# Nanobody design against a Flectobacillus gliding motility-associated protein

The target is a gliding motility-associated C-terminal domain-containing protein from Flectobacillus.

Target sequence: MNTFTPNEDGINDFWDLSDITTSFPNASVKLFNRWGNEVFNTNDYASNPFKGIIDDKEVKSSTYYYVIEIRKDWPTLTGYLTVIK

Starting nanobody, numbered sequentially rather than by an antibody scheme: QVQLVESGGGSVQAGGSLRLSCAASGNTSSVYVYGWFRQGPGKEREGVASIRTSDGSTYYTDSVKGRFTISQDNAKNTIYLQMNSLKPEDTAMYFCAGIAPNPGTGRAFIFRVYWGRGTQVTVSS

In silico complex, binder last:
């Protein structure tokens, strides 16, 4: 399970996928809320990381379902991302 | 941490077979997916085959379907690529890769991509 705990000092300001984006710069990253709605989507995560902001608002503590497509010919990574405030 | 070491490469005539092995060590129970990639001379690295550890589901690039089989032996922490009906265009350095969680030091690191050093496969006509 992937979890991060942002705090006020600016450390861990985003969900860090740097190892994936270094190896697979065109990986697709999507997040879905608990109702199944897509709330985040990018094919350039290094430039557009998820920082716990949806529609210009910081999210409250919540859990998201992630879908990462590393390559067309590699299995999709899926799981949960938990934001804790 | 996960370490990956490939073996089983070599030279073979077209139509022949080779079996590559990828010995995984370290925190291997955390690996989500293993894959084989290859890079031919002057070409970009391409995916060949992959296996999801949770359910054993596999994927193959079109050029190797029906000829290559990826498998995993959990007891030996080893991933295999059985390559049959080899063609000269299969000549490449073959790399094992794995993706696993990597907990950060005060940061949320979710995944780490681990690469082996590669093993050379050469197919002559």
């Amino acid at each position: 399970m992937n979890t991060f705990t942002p705090n006020e000092d600016g450390i861990n300001d985003f969900w860090d996928l740097s190892d994936i984006t270094t190896s697979f710069p065109n990986a697709s990253v999507k997040l879905f809320n608990r109702w199944g709605n897509e709330v985040f989507n990018t094919n350039d995560y290094a430039s557009n990381p998820f920082k716990g902001i949806i529609d210009d608002k910081e999210v409250k503590s919540s859990t998201y379902y992630y879908v990462i497509e590393i390559r067309k010919d590699w299995p999709t990574l899926t799981g949960y991302l938990t934001v804790i405030k | 941490q996960v370490q990956l070491v490939e073996s089983g490469g070599g030279s073979v005539q077209a139509g022949g077979s080779l079996r590559l092995s990828c010995a995984a060590s370290g925190n291997t129970s955390s690996v989500y997916v293993y894959g084989w990639f290859r890079q031919g001379p002057g070409k970009e690295r391409e995916g060949v085959a992959s296996i999801r550890t949770s359910d054993g589901s596999t994927y193959y690039t079109d050029s190797v379907k029906g000829r290559f089989t990826i498998s995993q032996d959990n007891a030996k922490n080893t991933i295999y690529l059985q390559m049959n009906s080899l063609k000269p265009e299969d000549t490449a350095m073959y790399f094992c890769a794995g993706i696993a969680p990597n907990p950060g030091t005060g940061r949320a690191f979710i995944f780490r991509v681990y690469w082996g050093r590669g093993t050379q496969v050469t197919v002559s006509s």

All structures and binding outcomes here were computed, and none has been measured.

## Step 1: p.Ala108Val

Ala108, in the binder's CDR3, lay against target Phe4. With p.Ala108Val, predicted binding was about as strong as in the starting design, which remained the current lead. Valine made a backbone-to-backbone hydrogen bond with target Thr3 and touched target Asn12, but the Phe4 contact went, as did binder Arg107's contact with Asn12. Gains and losses may have cancelled.

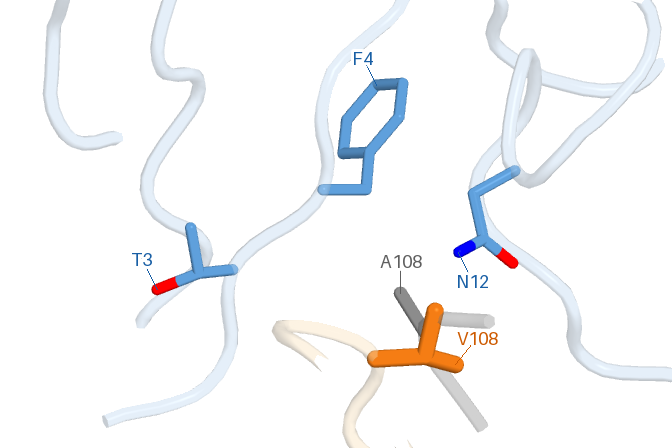
The p.Ala108Val site near target Thr3, Phe4 and Asn12, with the old side chain gray, the new one orange and target residues blue. Dashes in these pictures mark polar contacts in a single prediction; some don't hold up in repeat predictions, and the text doesn't count them.

## Step 2: p.Arg107Asp

Binder Arg107, in CDR3, touched target Asn12 and formed a salt bridge with target Asp16. The p.Arg107Asp variant's predicted affinity was maintained, and the current lead stood. Aspartate instead touched and hydrogen-bonded to target Thr5. Tolerance of a charge reversal suggested that the salt bridge was replaceable.

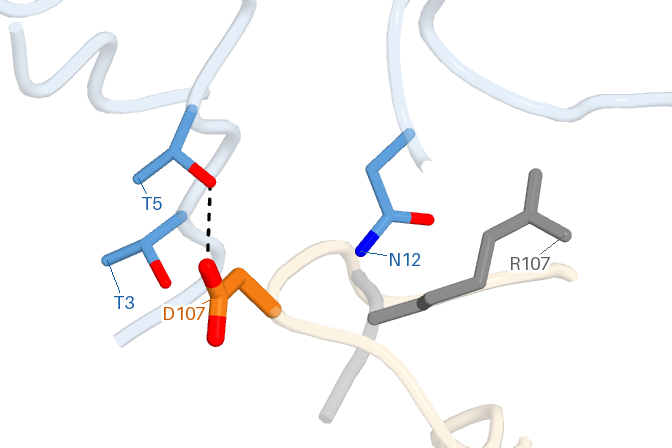
The p.Arg107Asp site with target Thr3, Thr5 and Asn12, the old binder overlaid on the new pose.

## Step 3: p.Val33Ile and p.Tyr34His

In the binder's CDR1, Val33 rested against target Trp74 and Pro75, while Tyr34 had no consistent target contact. The sequence containing both mutations was predicted to bind much more tightly and became the current lead.

Ile33 touched target Trp74 and Leu77, while His34 made no lasting contact. Binder Arg52 gained another hydrogen bond to target Thr76 and binder Ser57 met target Pro75, although binder Arg107 left target Asn12. The larger isoleucine may have filled this hydrophobic patch better, but histidine could have acted indirectly, so neither mutation could be credited alone.

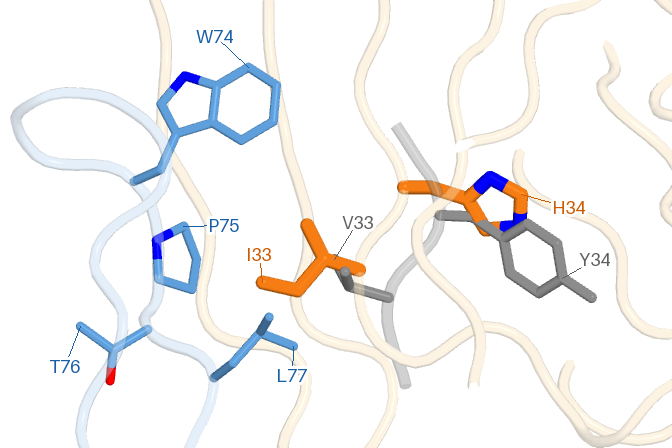
The p.Val33Ile and p.Tyr34His sites with target Trp74, Pro75, Thr76 and Leu77.

## Step 4: p.Ser50Gln

Ser50, in the binder's CDR2, sat against target Trp74. Following p.Ser50Gln, the binder was predicted to bind far more weakly, and the mutation was dropped. The complex could not be modelled reliably. A plausible inference was that the space beside the tryptophan ring could not accommodate the longer glutamine.

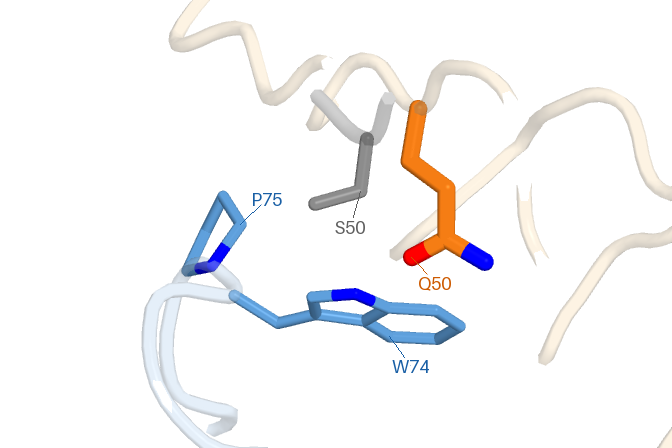
The p.Ser50Gln site with target Trp74 and Pro75.

## Step 5: p.Phe111Asn and p.Arg112Val

In CDR3, binder Phe111 nestled among target Leu17, Ile20, Tyr66 and Leu77, while binder Arg112 only grazed target Asp19. Modelling indicated that the pair greatly weakened the interface, and it was discarded. No dependable binding arrangement emerged. A small polar amide would suit that hydrophobic cluster poorly, but this step could not separate the two mutations' effects.

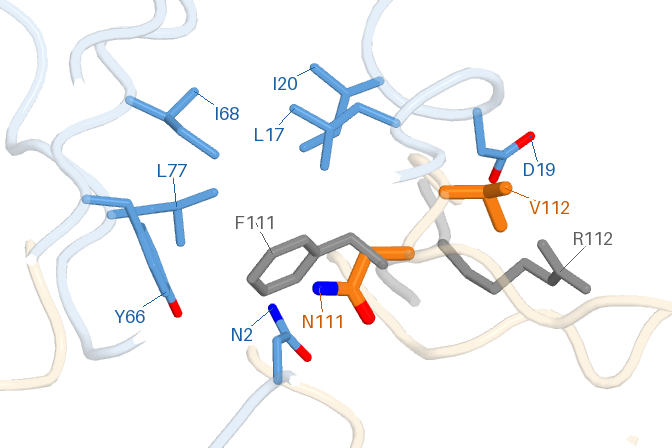
The p.Phe111Asn and p.Arg112Val variant overlaid on the earlier pose, with target Leu17, Asp19, Ile20, Tyr66 and Leu77.

## Step 6: p.Phe111Met

Here binder Phe111 alone was changed, within the same cluster of target side chains. In the p.Phe111Met variant, predicted binding was weaker than in the current lead, which was retained. Methionine kept target Leu17, Ile20 and Tyr66 but lost Leu77, while binder Ala108 picked up target Asn12. A flexible hydrophobic chain probably filled the site less well than a broad, rigid ring.

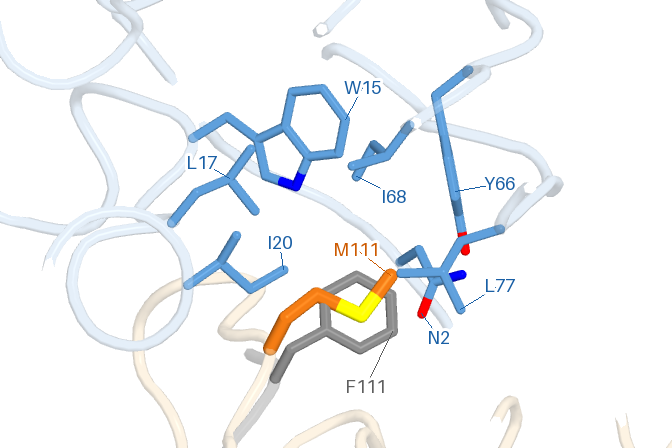
The p.Phe111Met site with target Leu17, Ile20, Tyr66 and Leu77.

## Step 7: p.Arg52Gln and p.Phe111Met

Binder Arg52, in CDR2, lay against target Pro75 and hydrogen-bonded to target Thr76, including its backbone. It was replaced together with Phe111, the ring in the hydrophobic cluster. The variant's predicted affinity decreased sharply, and neither mutation was kept.

Gln52 retained the Pro75 contact but lost the bonds to Thr76, while Met111 this time kept all the phenylalanine's partners. Binder Phe37 lost target Arg71, and gains elsewhere, including a backbone bond between binder Phe109 and target Asp16, did not compensate. Since p.Phe111Met alone had cost less, the arginine's hydrogen bonds probably mattered.

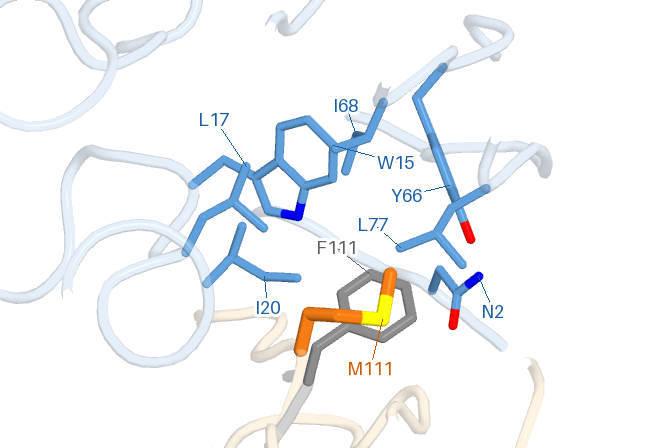
The p.Phe111Met site in the double mutant, with target Leu17, Ile20, Tyr66 and Leu77.

## Step 8: p.Arg112Ala

Binder Arg112 had formed a salt bridge with target Asp19 in the starting design but only brushed it in the current lead. The sequence containing p.Arg112Ala was predicted to bind more loosely and was set aside. Alanine also brushed Asp19, and binder Ser57 lost target Pro75. A positive charge near the aspartate may have helped even without close contact.

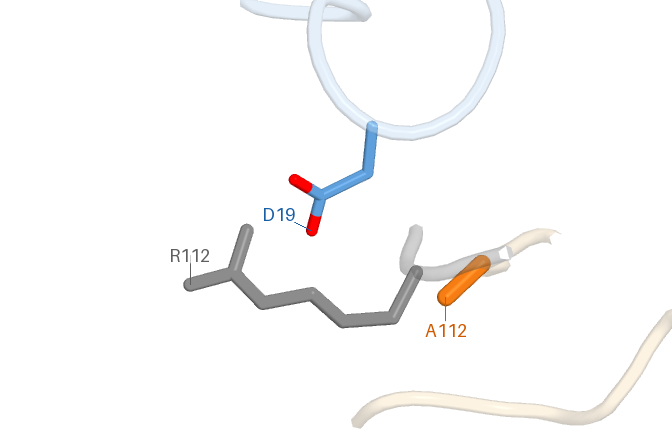
The p.Arg112Ala site with target Asp19.

## Step 9: p.Arg112Ser

Binder Arg112, at the edge of target Asp19, was next changed to serine. Following p.Arg112Ser, the binder was expected to bind much more weakly, so arginine stayed. Serine made the same marginal contact. Loss of charge fitted both single mutations here, but the contacts did not explain why serine fared worse than alanine.

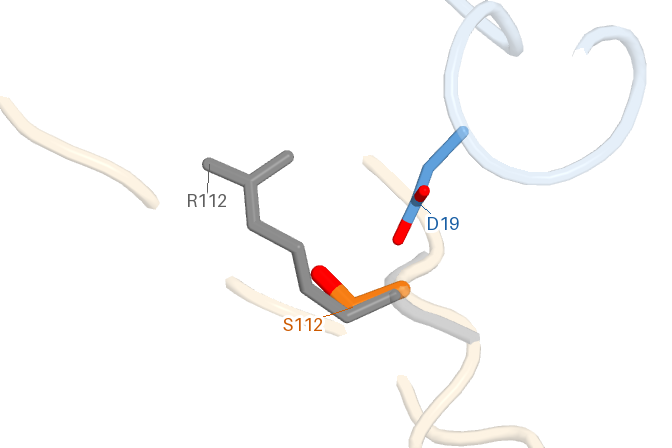
The p.Arg112Ser site with target Asp19.

## Step 10: p.Ala108Gln

In the current lead, binder Ala108 only skimmed target Thr3 and Phe4. The model indicated that p.Ala108Gln strengthened the interface, and the variant became the current lead. Glutamine lay against target Phe4 and hydrogen-bonded to the backbone of target Phe14. Its amide probably supplied a polar anchor that the side chains of alanine and valine could not.

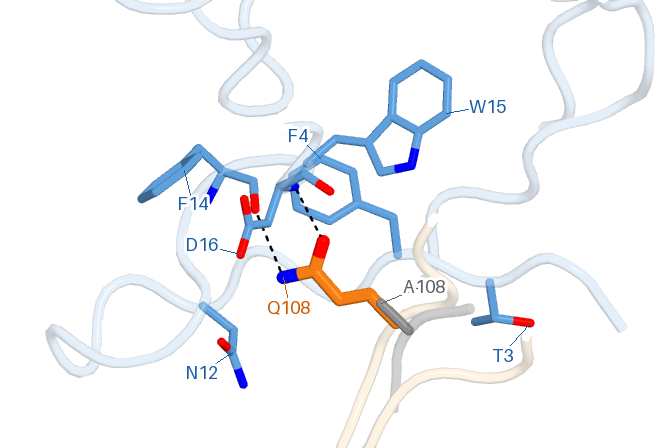
The p.Ala108Gln site with target Thr3, Phe4, Phe14 and Asp16.

## Step 11: p.Pro103Arg

Pro103, in the binder's CDR3, made no sustained contact with the target. In the p.Pro103Arg variant, predicted binding was stronger than in the current lead, which it replaced.

Arginine hydrogen-bonded to the backbone of target Met1. Binder Phe109 gained a backbone hydrogen bond to target Trp15 and binder Ile110 met target Asp16, while binder Phe111 lost target Leu17. Arginine's reach may have helped, as may freeing the loop from proline's constraint.

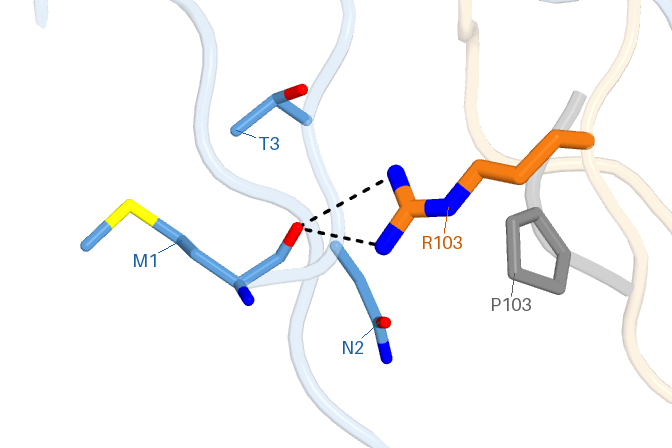
The p.Pro103Arg site with target Met1, Asn2 and Thr3.

## Step 12: p.Phe111Asn

Binder Phe111 now sat among target Ile20, Tyr66, Ile68 and Leu77. The p.Phe111Asn variant's predicted affinity fell steeply, and phenylalanine was kept. As in step 5, the binder could not be placed with confidence, but this time asparagine alone was enough. Together with the milder cost of methionine, this suggested that the site needed hydrophobic bulk, preferably a ring.

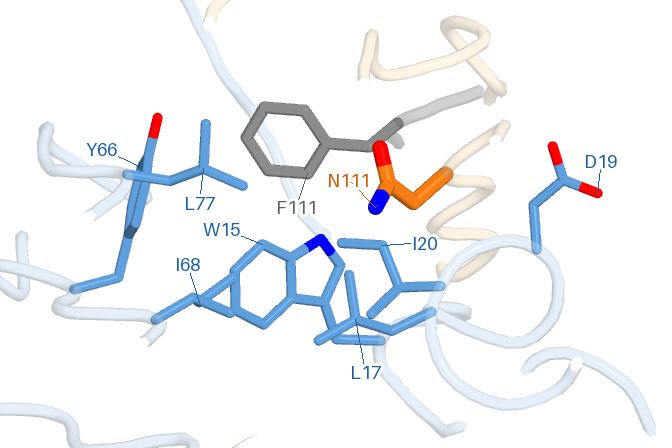
The p.Phe111Asn variant overlaid on the earlier pose, with target Ile20, Tyr66, Ile68 and Leu77.

## Step 13: p.Thr28Ile and p.Thr105Ser

Binder Thr28, in CDR1, had no regular target partner, and binder Thr105, in CDR3, lightly touched target Asn12. The sequence containing both mutations was predicted to bind about as tightly as before and was not adopted. Ile28 found no partner either, while Ser105 hydrogen-bonded to Asn12 through its backbone. Both sites seemed peripheral, although opposing effects remained possible.

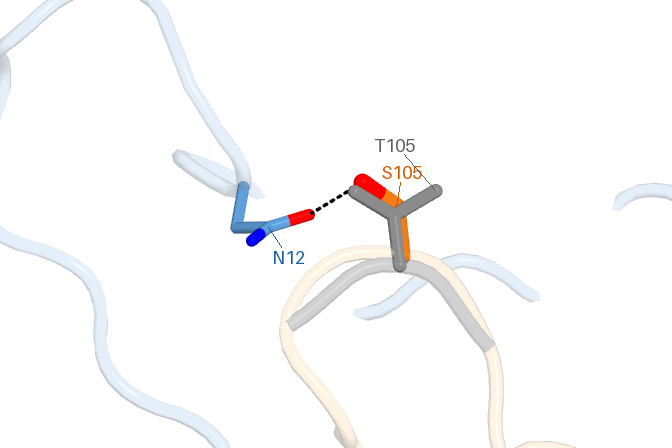
The p.Thr105Ser site with target Asn12.

## Step 14: p.Phe109Tyr

Binder Phe109, in CDR3, rested against target Asn2, Trp15 and Tyr66, and its backbone hydrogen-bonded to target Trp15 and the backbone of target Thr3. Following p.Phe109Tyr, the binder was predicted to bind far more weakly, and the current lead stood.

Tyrosine lost these interactions and merely grazed target Asp16. Binder Arg103 lost its bond to target Met1, although binder Phe111 regained target Leu17. The added hydroxyl probably did not fit this snug aromatic site and displaced the loop.

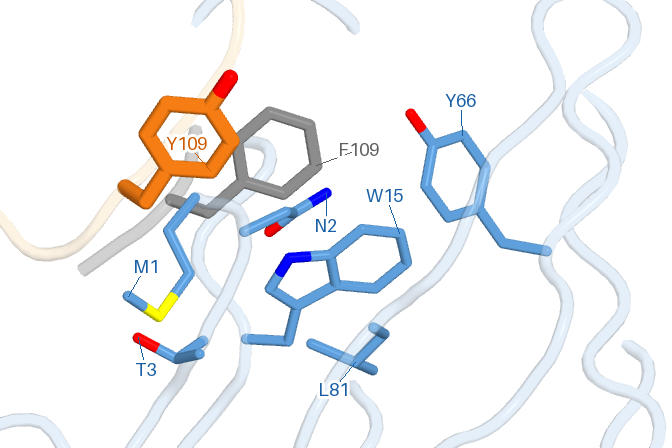
The p.Phe109Tyr site with target Met1, Asn2, Thr3, Trp15 and Tyr66.

## Step 15: p.Thr28Ile

Binder Thr28, which lay clear of the target, was now changed alone. Modelling indicated that p.Thr28Ile left the interface intact, and it was not carried forward. Isoleucine made no stable contact, so its extra hydrophobic surface presumably had nothing to act on.

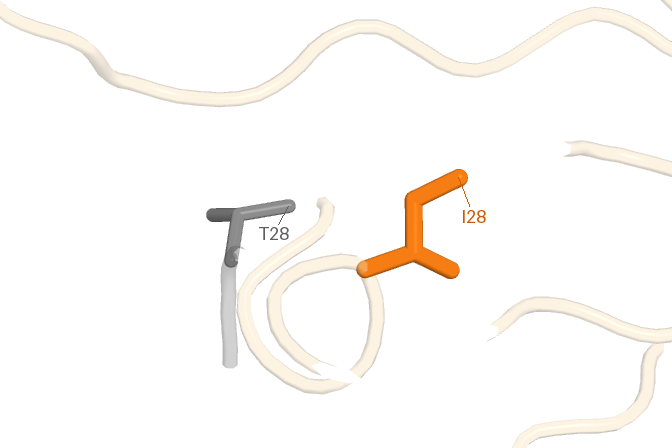
The p.Thr28Ile site, the old binder overlaid on the new pose, with no target residue close enough to draw.

## Step 16: p.Ile33Pro

Binder Ile33 lay against target Trp74 and Leu77. In the p.Ile33Pro variant, predicted binding was much weaker than in the current lead, so isoleucine stayed.

Proline held neither contact, binder Tyr32 left target Leu77, and binder Arg52 lost its bonds to target Thr76. New contacts from binder Ala97 and Ile99 to target Trp74, and a bond from binder Gln108 to target Asn12, did not make up the loss. Proline, which restricts the backbone and lacks an amide hydrogen, may have distorted CDR1.

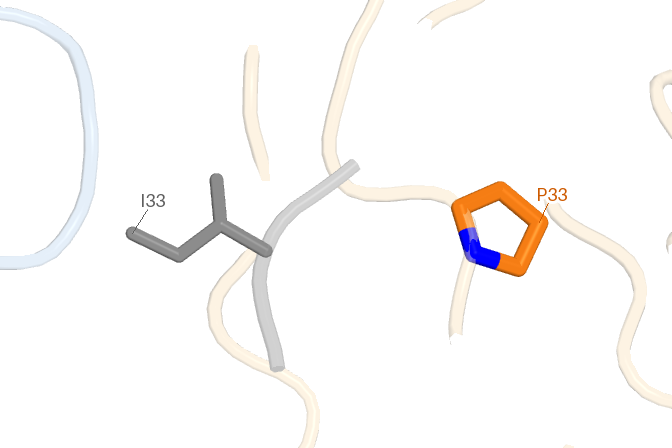
The p.Ile33Pro site, the old binder overlaid on the new pose, with no target residue close enough to draw.

## Step 17: p.Gln108His

In the current lead, binder Gln108 hydrogen-bonded to the backbone of target Asp16. The p.Gln108His variant's predicted affinity decreased, and glutamine was retained. Histidine touched target Asn12 but lost the hydrogen bond. Its stiffer ring probably could not reach the target backbone as the flexible glutamine did.

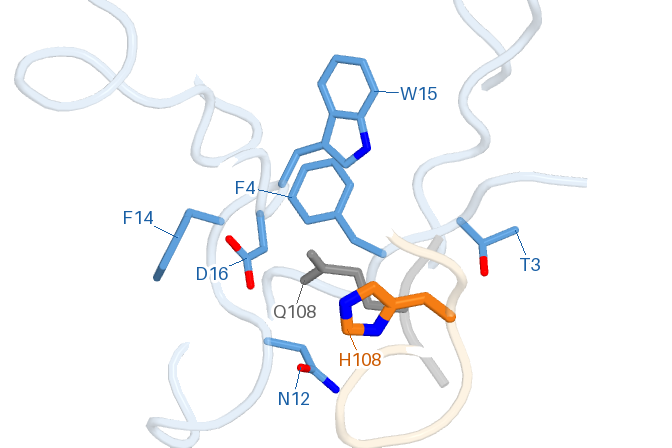
The p.Gln108His site with target Asn12, Phe14 and Asp16.

## Step 18: p.Thr105Ser

Binder Thr105, in glancing contact with target Asn12, was changed alone. The sequence containing p.Thr105Ser was predicted to bind with essentially unchanged tightness and did not replace the current lead. Serine hydrogen-bonded to Asn12, including through its backbone. Such bonds at an interface's edge may do little more than replace bonds to water.

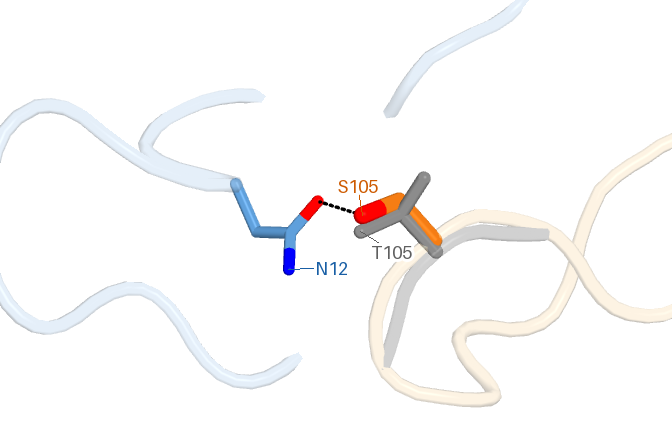
The p.Thr105Ser site with target Asn12.

## The resulting design

The best design came from step 11 and carried p.Val33Ile, p.Tyr34His, p.Pro103Arg and p.Ala108Gln. It was predicted to bind far more strongly than the starting nanobody, with a confidently modelled interface.

Final sequence: QVQLVESGGGSVQAGGSLRLSCAASGNTSSVYIHGWFRQGPGKEREGVASIRTSDGSTYYTDSVKGRFTISQDNAKNTIYLQMNSLKPEDTAMYFCAGIAPNRGTGRQFIFRVYWGRGTQVTVSS

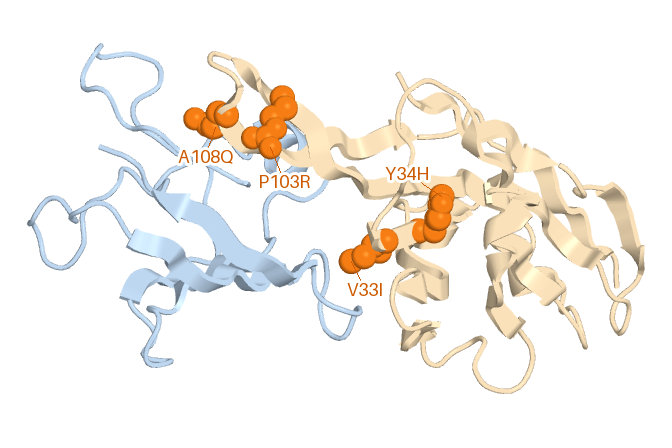
The whole final complex, with the target pale blue, the binder pale orange and side chains differing from the start as orange spheres.

## What this target wants from a binder

The predictions favored phenylalanine at two CDR3 positions: Phe109 against target Trp15 and Tyr66, and Phe111 among target Ile20, Tyr66, Ile68 and Leu77. Around these, they favored long hydrogen-bonding side chains that reached the target backbone, Arg103 and Gln108, and retaining Arg112 near target Asp19.

At target Trp74 through Leu77, they favored a branched hydrophobic residue at binder position 33 (isoleucine, introduced together with His34), a small Ser50, and Arg52 bonding to target Thr76. Binder framework residues Phe37 and Trp115 also covered target Phe24, but were never varied.

The predictions argued against proline at binder position 33, a longer side chain at 50, histidine at 108, a hydroxyl on the ring at 109, loss of the ring at 111 and small neutral residues at 112. The mutations tried at 28, 105 and 107 made little predicted difference, even when they added hydrogen bonds.